Student: What is the target?

Tutor: It is an alpha/beta hydrolase family protein from Planctomycetota, possibly a single domain of it.

Student: Here are the target and the starting design, a 70-residue minibinder.

Target: MSAPKIHFDGNRKRSKWTFAFAHGAGSGMRNEFMDAFTAGLVELGFLVARFEFPYMEQRGITGRRRPPDKEPVLLDAWRAVIGELGPERLVIGGKSMGGRMATMIADEMGVAACICLGYPFHPSGKPADLRLEPVQKIETPTLILQGTLDTFGDKKEVEGFTLSPSVTVQFLREGDHSFQPPRNSERTRESNWDHCVKQIHKFVFELMPVV

Starting binder: VDVEEVLSALPPSTPLYKLVKQWKDDNGKTTMTIDQFEALVLKAPDLEEGGDEQREEEYLELFLSYHNKQ

A model of the two together, with the target as the first chain:
Amino acid sequence: MSAPKIHFDGNRKRSKWTFAFAHGAGSGMRNEFMDAFTAGLVELGFLVARFEFPYMEQRGITGRRRPPDKEPVLLDAWRAVIGELGPERLVIGGKSMGGRMATMIADEMGVAACICLGYPFHPSGKPADLRLEPVQKIETPTLILQGTLDTFGDKKEVEGFTLSPSVTVQFLREGDHSFQPPRNSERTRESNWDHCVKQIHKFVFELMPVV
Amino acid sequence: VDVEEVLSALPPSTPLYKLVKQWKDDNGKTTMTIDQFEALVLKAPDLEEGGDEQREEEYLELFLSYHNKQ
């Protein structure tokens, strides 16, 4: 299996941190959500490295809809990307599925931090089918940014979980799985997205070695 | 894949619910193979270009819950 192609945004020579950024199950690496986070992180000094998992790359090549790959294939794609970038001053993360996969390999790959944008704790409609183990065992510093109304794990549910001490959870008030508030809300998804970008920056730059 | 479990996990108004319900009515069975479920998921209009991104994630995460279990 060939390594995923990596697409960079930002300045390779000036950035101190690289953010490897994986997409969620239903959309590839370029959409309003991914573009907004990429642009925001680049503005704050990250080099952003985006890639597509094999099933999504094939969808782009053939034009045909494809289901997500099985977990081992998704994890191998992550390993290949991390191997290409090197783990030094590397943050890995992603939307939903992409972020959950990142939590499963962060420790083994030795990356600096892990970020999940909307962790899918369970399938919507199957709240008992929990996917807690990766975020209960992870030792890599991890930030989960979760909408309070996320149907894959809302605030009340998540506050009841016992997670690794390495995991910090921050909630986006009134946000769904993409941090979109209800139509009658005073908040916007763009303000929630901007907040997330700033919190990622704070989380990562607070890990920076003094030297 | 247990058909009733899938139906109970989906809002009845969703396109995928309707596809699974129709499959159940056409076949008279309580289980479908993972390949049969995949075919229904891929037919759902919510996975069309410009579809509801939240809904796509719901279908695909549900599909993955069966796909990854073998």

What is the site like?

Tutor: It is mostly loops, including the target's Gly24 to Ser27, Arg65 to Lys70 and Pro123 to Lys126, along with Arg131, Phe152 and Asp176 to Ser178. The binder faces it mainly with helices 3 and 4. All structures and binding outcomes here are computed predictions, not assay results.

Student: What does the first step do, with tyrosine in place of the binder's Ala44?

Tutor: Predicted binding is weaker, so the starting design remains the current lead. Ala44, in helix 3, hydrogen-bonds to target Arg65 through a backbone contact. The bulky ring may disturb that arrangement, but the variant has no reliable pose to show it.

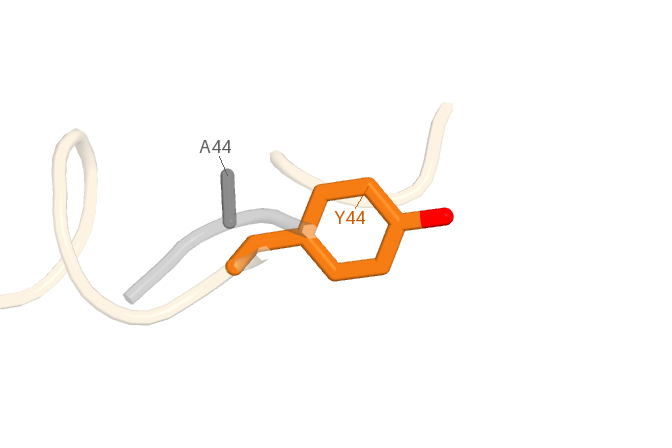
Tyrosine in place of Ala44, with the old side chain gray and the new one orange; target residues, blue in these close-ups, are too distant to appear. Each close-up shows one of several predicted models, with close polar atoms joined by dashes; the text follows the consensus of the predictions, so the two can differ.

Student: How about tyrosine in place of Leu60, glutamine in place of Glu61 and valine in place of Leu64, all in helix 4?

Tutor: Computed binding goes down sharply, and the replacements are dropped. The leucines cover target Ala25, Pro68 and Met97, while Glu61 forms a salt bridge with target Arg131. The variant cannot be placed with confidence, and no single replacement can be blamed.

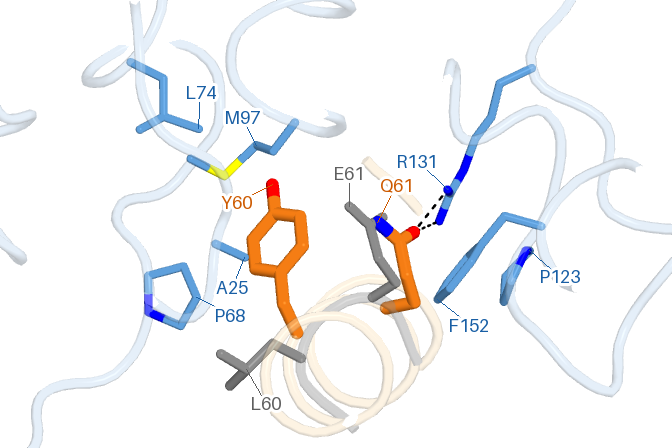
Glutamine in place of Glu61 and tyrosine in place of Leu60, near target Ala25, Pro68, Arg131 and Phe152.

Student: And glutamate in place of Leu42, leucine in place of Glu53 and methionine in place of Leu62?

Tutor: This is expected to be a much weaker binder, so the current lead stays. Leu42 lies against target Arg65 to Pro67, Glu53 pairs with target Lys95, and Leu62 touches target Lys126. Putting charge on a packing surface while removing a salt bridge could be costly, though the new pose is too uncertain to tell.

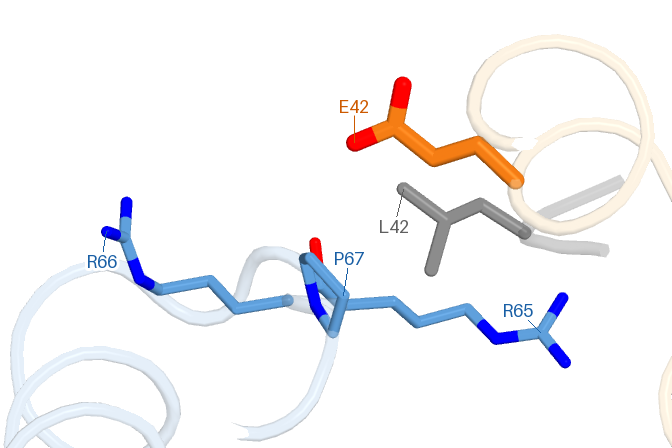
Glutamate in place of Leu42, overlaid on the current lead's pose beside target Arg65, Arg66 and Pro67.

Student: What about alanine in place of Leu42, glutamate in place of Leu47 and lysine in place of Glu61?

Tutor: They are predicted to diminish binding greatly and are discarded. Both leucines rest on target Arg65, and lysine would bring positive charge toward target Arg131. Lost packing and repulsion are plausible causes, but no dependable pose emerges.

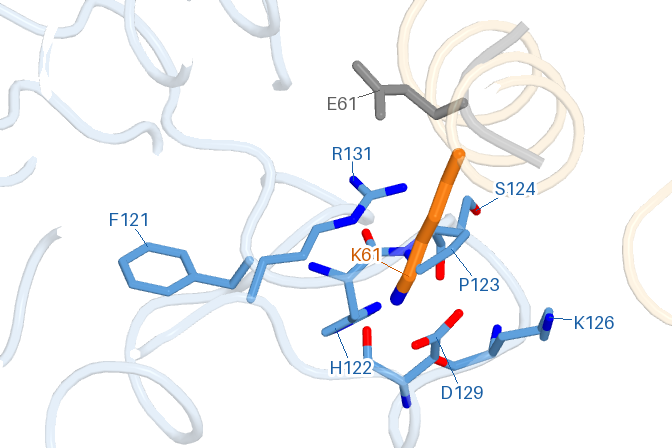
Lysine in place of Glu61, overlaid on the current lead's pose near target Lys126, Asp129 and Arg131.

Student: Suppose we take asparagine in place of Gln54, glutamine in place of Glu61 and leucine in place of Phe63?

Tutor: Predicted binding is about the same, and the current lead stands. Position 54 moves its hydrogen bond from target Thr151 to Asp176. Gln61 exchanges the salt bridge for hydrogen bonds to target Ser96 and Arg131, so charge there seems dispensable in this combination. Leu63 only grazes target Pro67, where phenylalanine sits snugly.

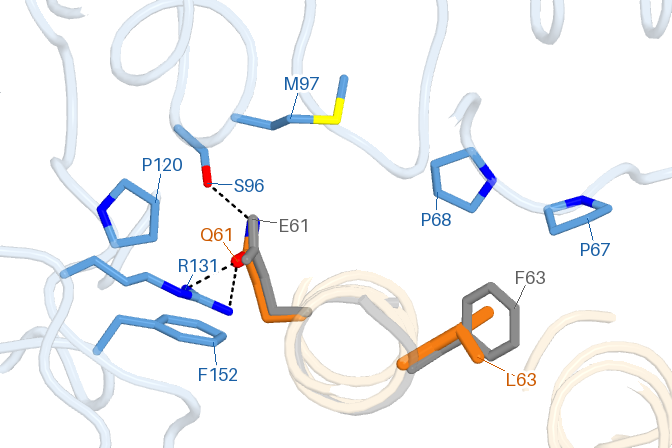
Glutamine in place of Glu61 and leucine in place of Phe63, with target Pro67, Pro68, Ser96 and Arg131.

Student: What happens with phenylalanine in place of Leu60 and tyrosine in place of Phe63?

Tutor: Computed binding goes up, and this becomes the current lead. Phe60 keeps leucine's contacts with target Ala25 and Pro68 and adds Gly26 and Arg65. Tyr63 spans target Pro67 and Pro68. Aromatic rings stack well against proline, which may explain the pair's gain.

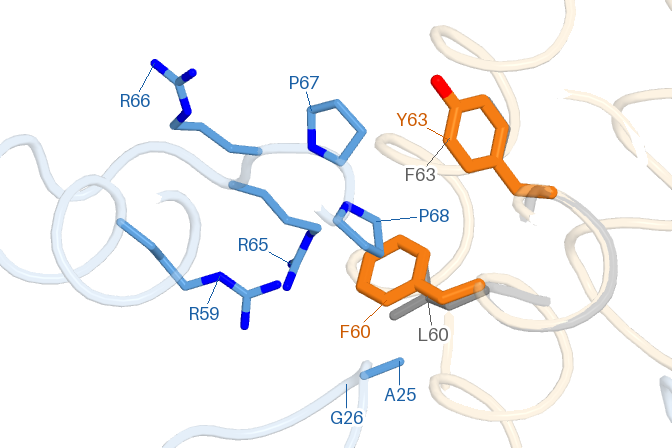
Phenylalanine in place of Leu60 and tyrosine in place of Phe63, with target Ala25, Gly26, Pro67 and Pro68.

Student: Now aspartate in place of Glu53, phenylalanine in place of Tyr66 and serine in place of Lys69?

Tutor: The set is predicted to weaken binding and is left behind. Asp53 turns a faint contact with target Ser27 into a hydrogen bond, and either ring at 66 just brushes target Lys126. However, Ser69 loses the salt bridge to target Asp129, and the binder's Asp46 and Glu57 lose theirs too. Those losses may outweigh the gains.

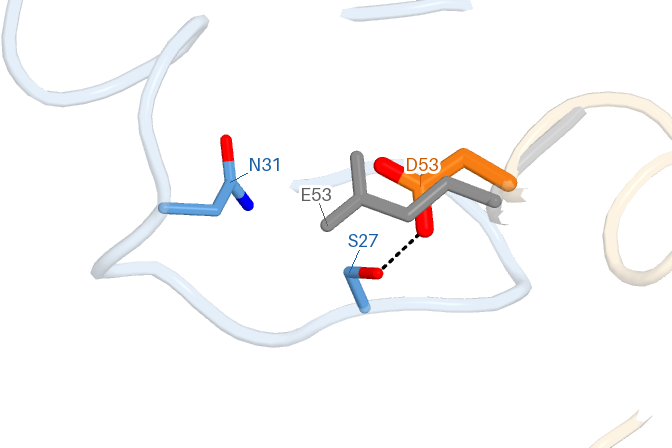
Aspartate in place of Glu53, near target Ser27 and Asn31.

Student: How do tyrosine in place of Phe60 and proline in place of Lys69 fare?

Tutor: Computed binding hardly moves, so neither is kept. Tyr60 retains target Ala25, Gly26 and Pro68 but lets go of Arg65. Pro69 gives up the bridge to target Asp129, suggesting that this bridge alone does not explain the previous step.

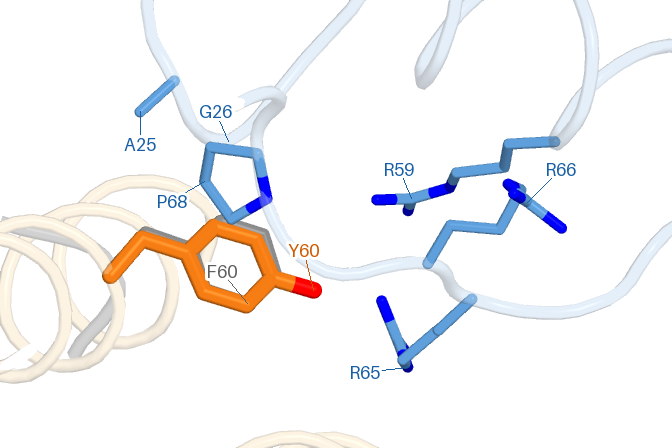
Tyrosine in place of Phe60, with target Ala25, Gly26, Arg65 and Pro68.

Student: And valine in place of Pro45, glutamate in place of Asp46 and arginine in place of His67?

Tutor: This is expected to be a stronger binder, and it takes over as the current lead. Val45 leans on target Arg65 as proline does, while Glu46 loses aspartate's salt bridge to it. The binder's Arg67 still touches target Lys70, now with like charges close together. These contacts do not explain the gain.

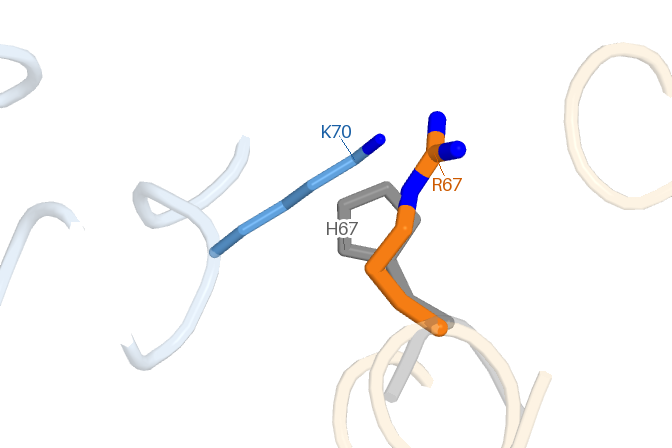
Arginine in place of His67, beside target Lys70.

Student: What of asparagine in place of Gln54 and serine in place of Glu58?

Tutor: The pair is predicted to boost binding, and both join the current lead. Gln54 makes only glancing contacts by now, whereas the shorter Asn54 hydrogen-bonds to target Asp176 and Ser178. Ser58 keeps target Phe152 but leaves Ser124. The binder's Glu57 also settles against target Gly24 and Ala25, so helix 4 may seat better. Asn54 appeared in a neutral step earlier, so it cannot take sole credit.

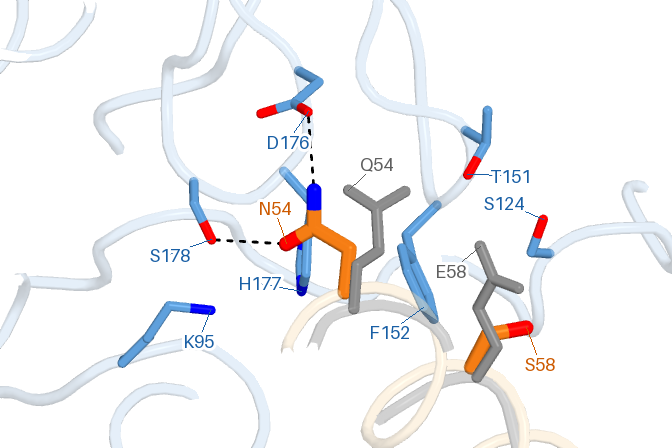
Asparagine in place of Gln54 and serine in place of Glu58, with target Ser124, Phe152, Asp176 and Ser178.

Student: What does valine in place of Leu64 do by itself?

Tutor: Predicted binding is stronger, so valine enters the current lead. Both side chains touch target Pro68, but the binder's Phe60 now reaches target Pro67, although its Lys69 loses the bridge to target Asp129. The smaller residue may let the helix nestle closer. Valine was also in the second step's unfavorable trio, which shows how little a group says about each member.

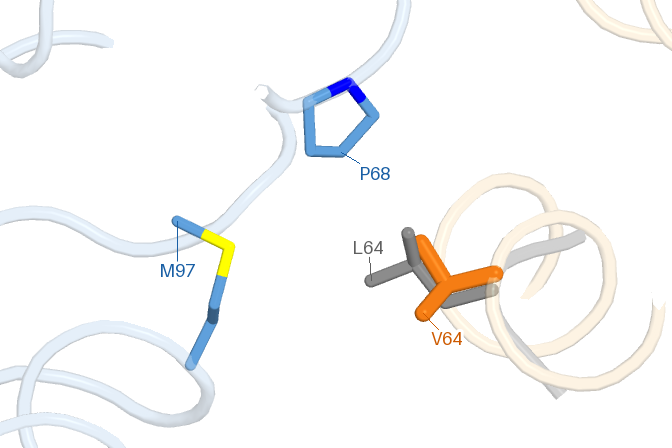
Valine in place of Leu64, near target Pro68 and Met97.

Student: And aspartate in place of Glu5, in helix 1?

Tutor: Predicted binding is essentially unchanged, and Glu5 stays. The shorter acid keeps the salt bridge to target Lys126 but loses the packing against it, while the binder's Lys69 regains target Asp129. Either acid seems to serve.

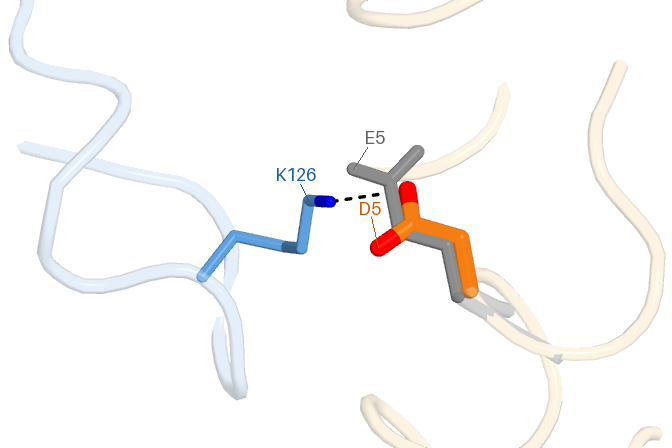
Aspartate in place of Glu5, beside target Lys126.

Student: How about leucine in place of Val45 and aspartate in place of Glu57?

Tutor: Computed binding stays about level, leaving the current lead as it is. Leu45 keeps the contact with target Arg65. Asp57 trades target Ser96 and Phe152 for His177 and a salt bridge to Lys95, while preserving the hydrogen bonds to the backbone of target Ala25 and Gly26.

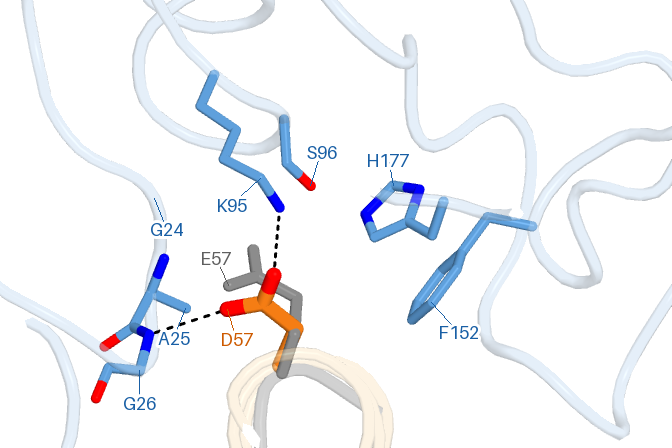
Aspartate in place of Glu57, with target Ala25, Gly26, Lys95, Ser96 and His177.

Student: What about arginine in place of Glu57?

Tutor: That alone is predicted to weaken binding severely, so it is rejected. No trustworthy pose remains. Either acid can accept hydrogen bonds from the backbone of target Ala25 and Gly26. Arginine's side chain cannot, and its bulk and positive charge probably fit poorly near target Lys95.

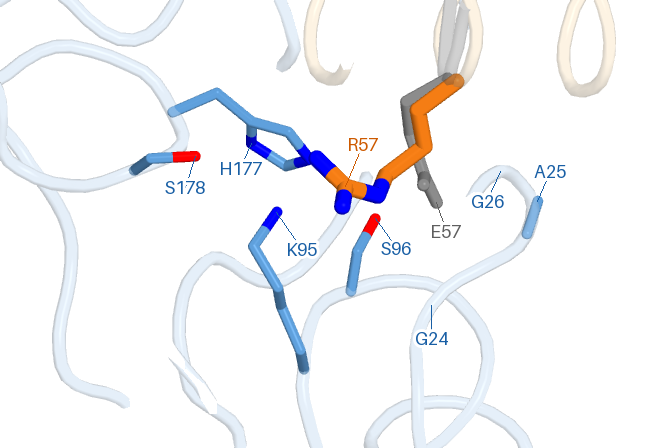
Arginine in place of Glu57, overlaid on the current lead's pose near target Ala25, Gly26, Lys95 and Ser96.

Student: And tyrosine in place of Leu42 with phenylalanine in place of Val64?

Tutor: Predicted binding is far weaker, and neither is adopted. Tyr42 holds target Arg66 and Pro67 but loses Arg65. Phe64 reaches beyond target Pro68 to Leu74 and Met101, yet the binder's Glu57, Ser58 and Arg67 all lose contacts. The extra bulk may displace helix 4, though either ring could be responsible.

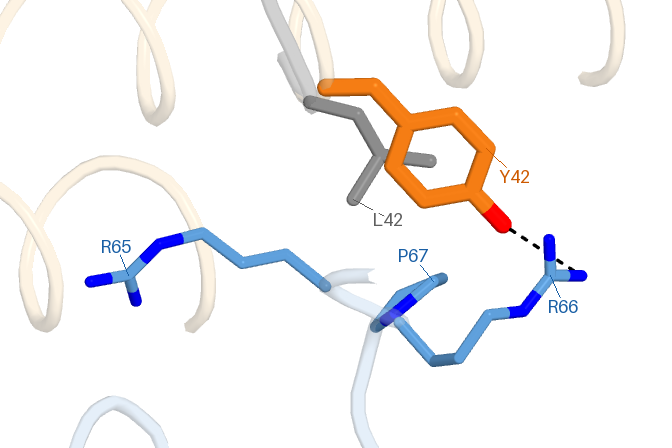
Tyrosine in place of Leu42, beside target Arg65, Arg66 and Pro67.

Student: Which design comes out best overall?

Tutor: The current lead, which carries Val45, Glu46, Asn54, Ser58, Phe60, Tyr63, Val64 and Arg67. It is expected to be a much stronger binder than the starting design, and its interface is predicted with confidence.

Final binder: VDVEEVLSALPPSTPLYKLVKQWKDDNGKTTMTIDQFEALVLKAVELEEGGDENREESYFELYVSYRNKQ

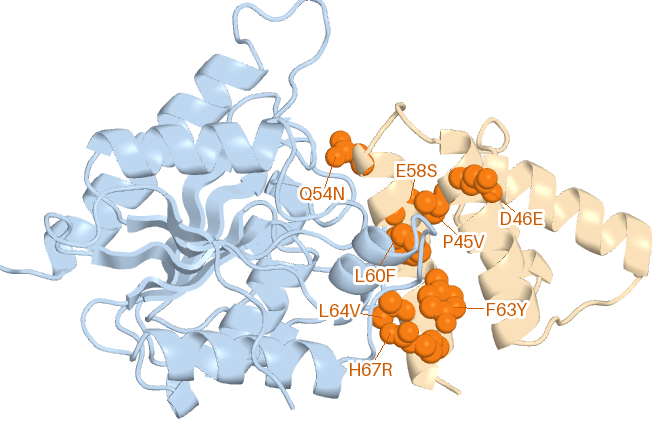
The whole final complex, with the target pale blue, the binder pale orange and the replaced side chains as orange spheres.

Student: So what does this target want from a binder?

Tutor: The predictions favor an interface carried by helix 4. They favor an acid at binder position 57 for the backbone of target Ala25 and Gly26, aromatic rings at 60 and 63 with a small valine at 64 around target Pro67 and Pro68, and Asn54 paired with Ser58 near target Asp176 and Phe152. Glutamate at 61 complements target Arg131, either acid at 5 suits target Lys126, and nonpolar side chains at 42 and 45 cover the target's Arg65 loop.

They argue against arginine at 57 and tyrosine at 44. Lysine at 61, phenylalanine at 64 and replacing Leu42 also look risky, though those appear only alongside other replacements.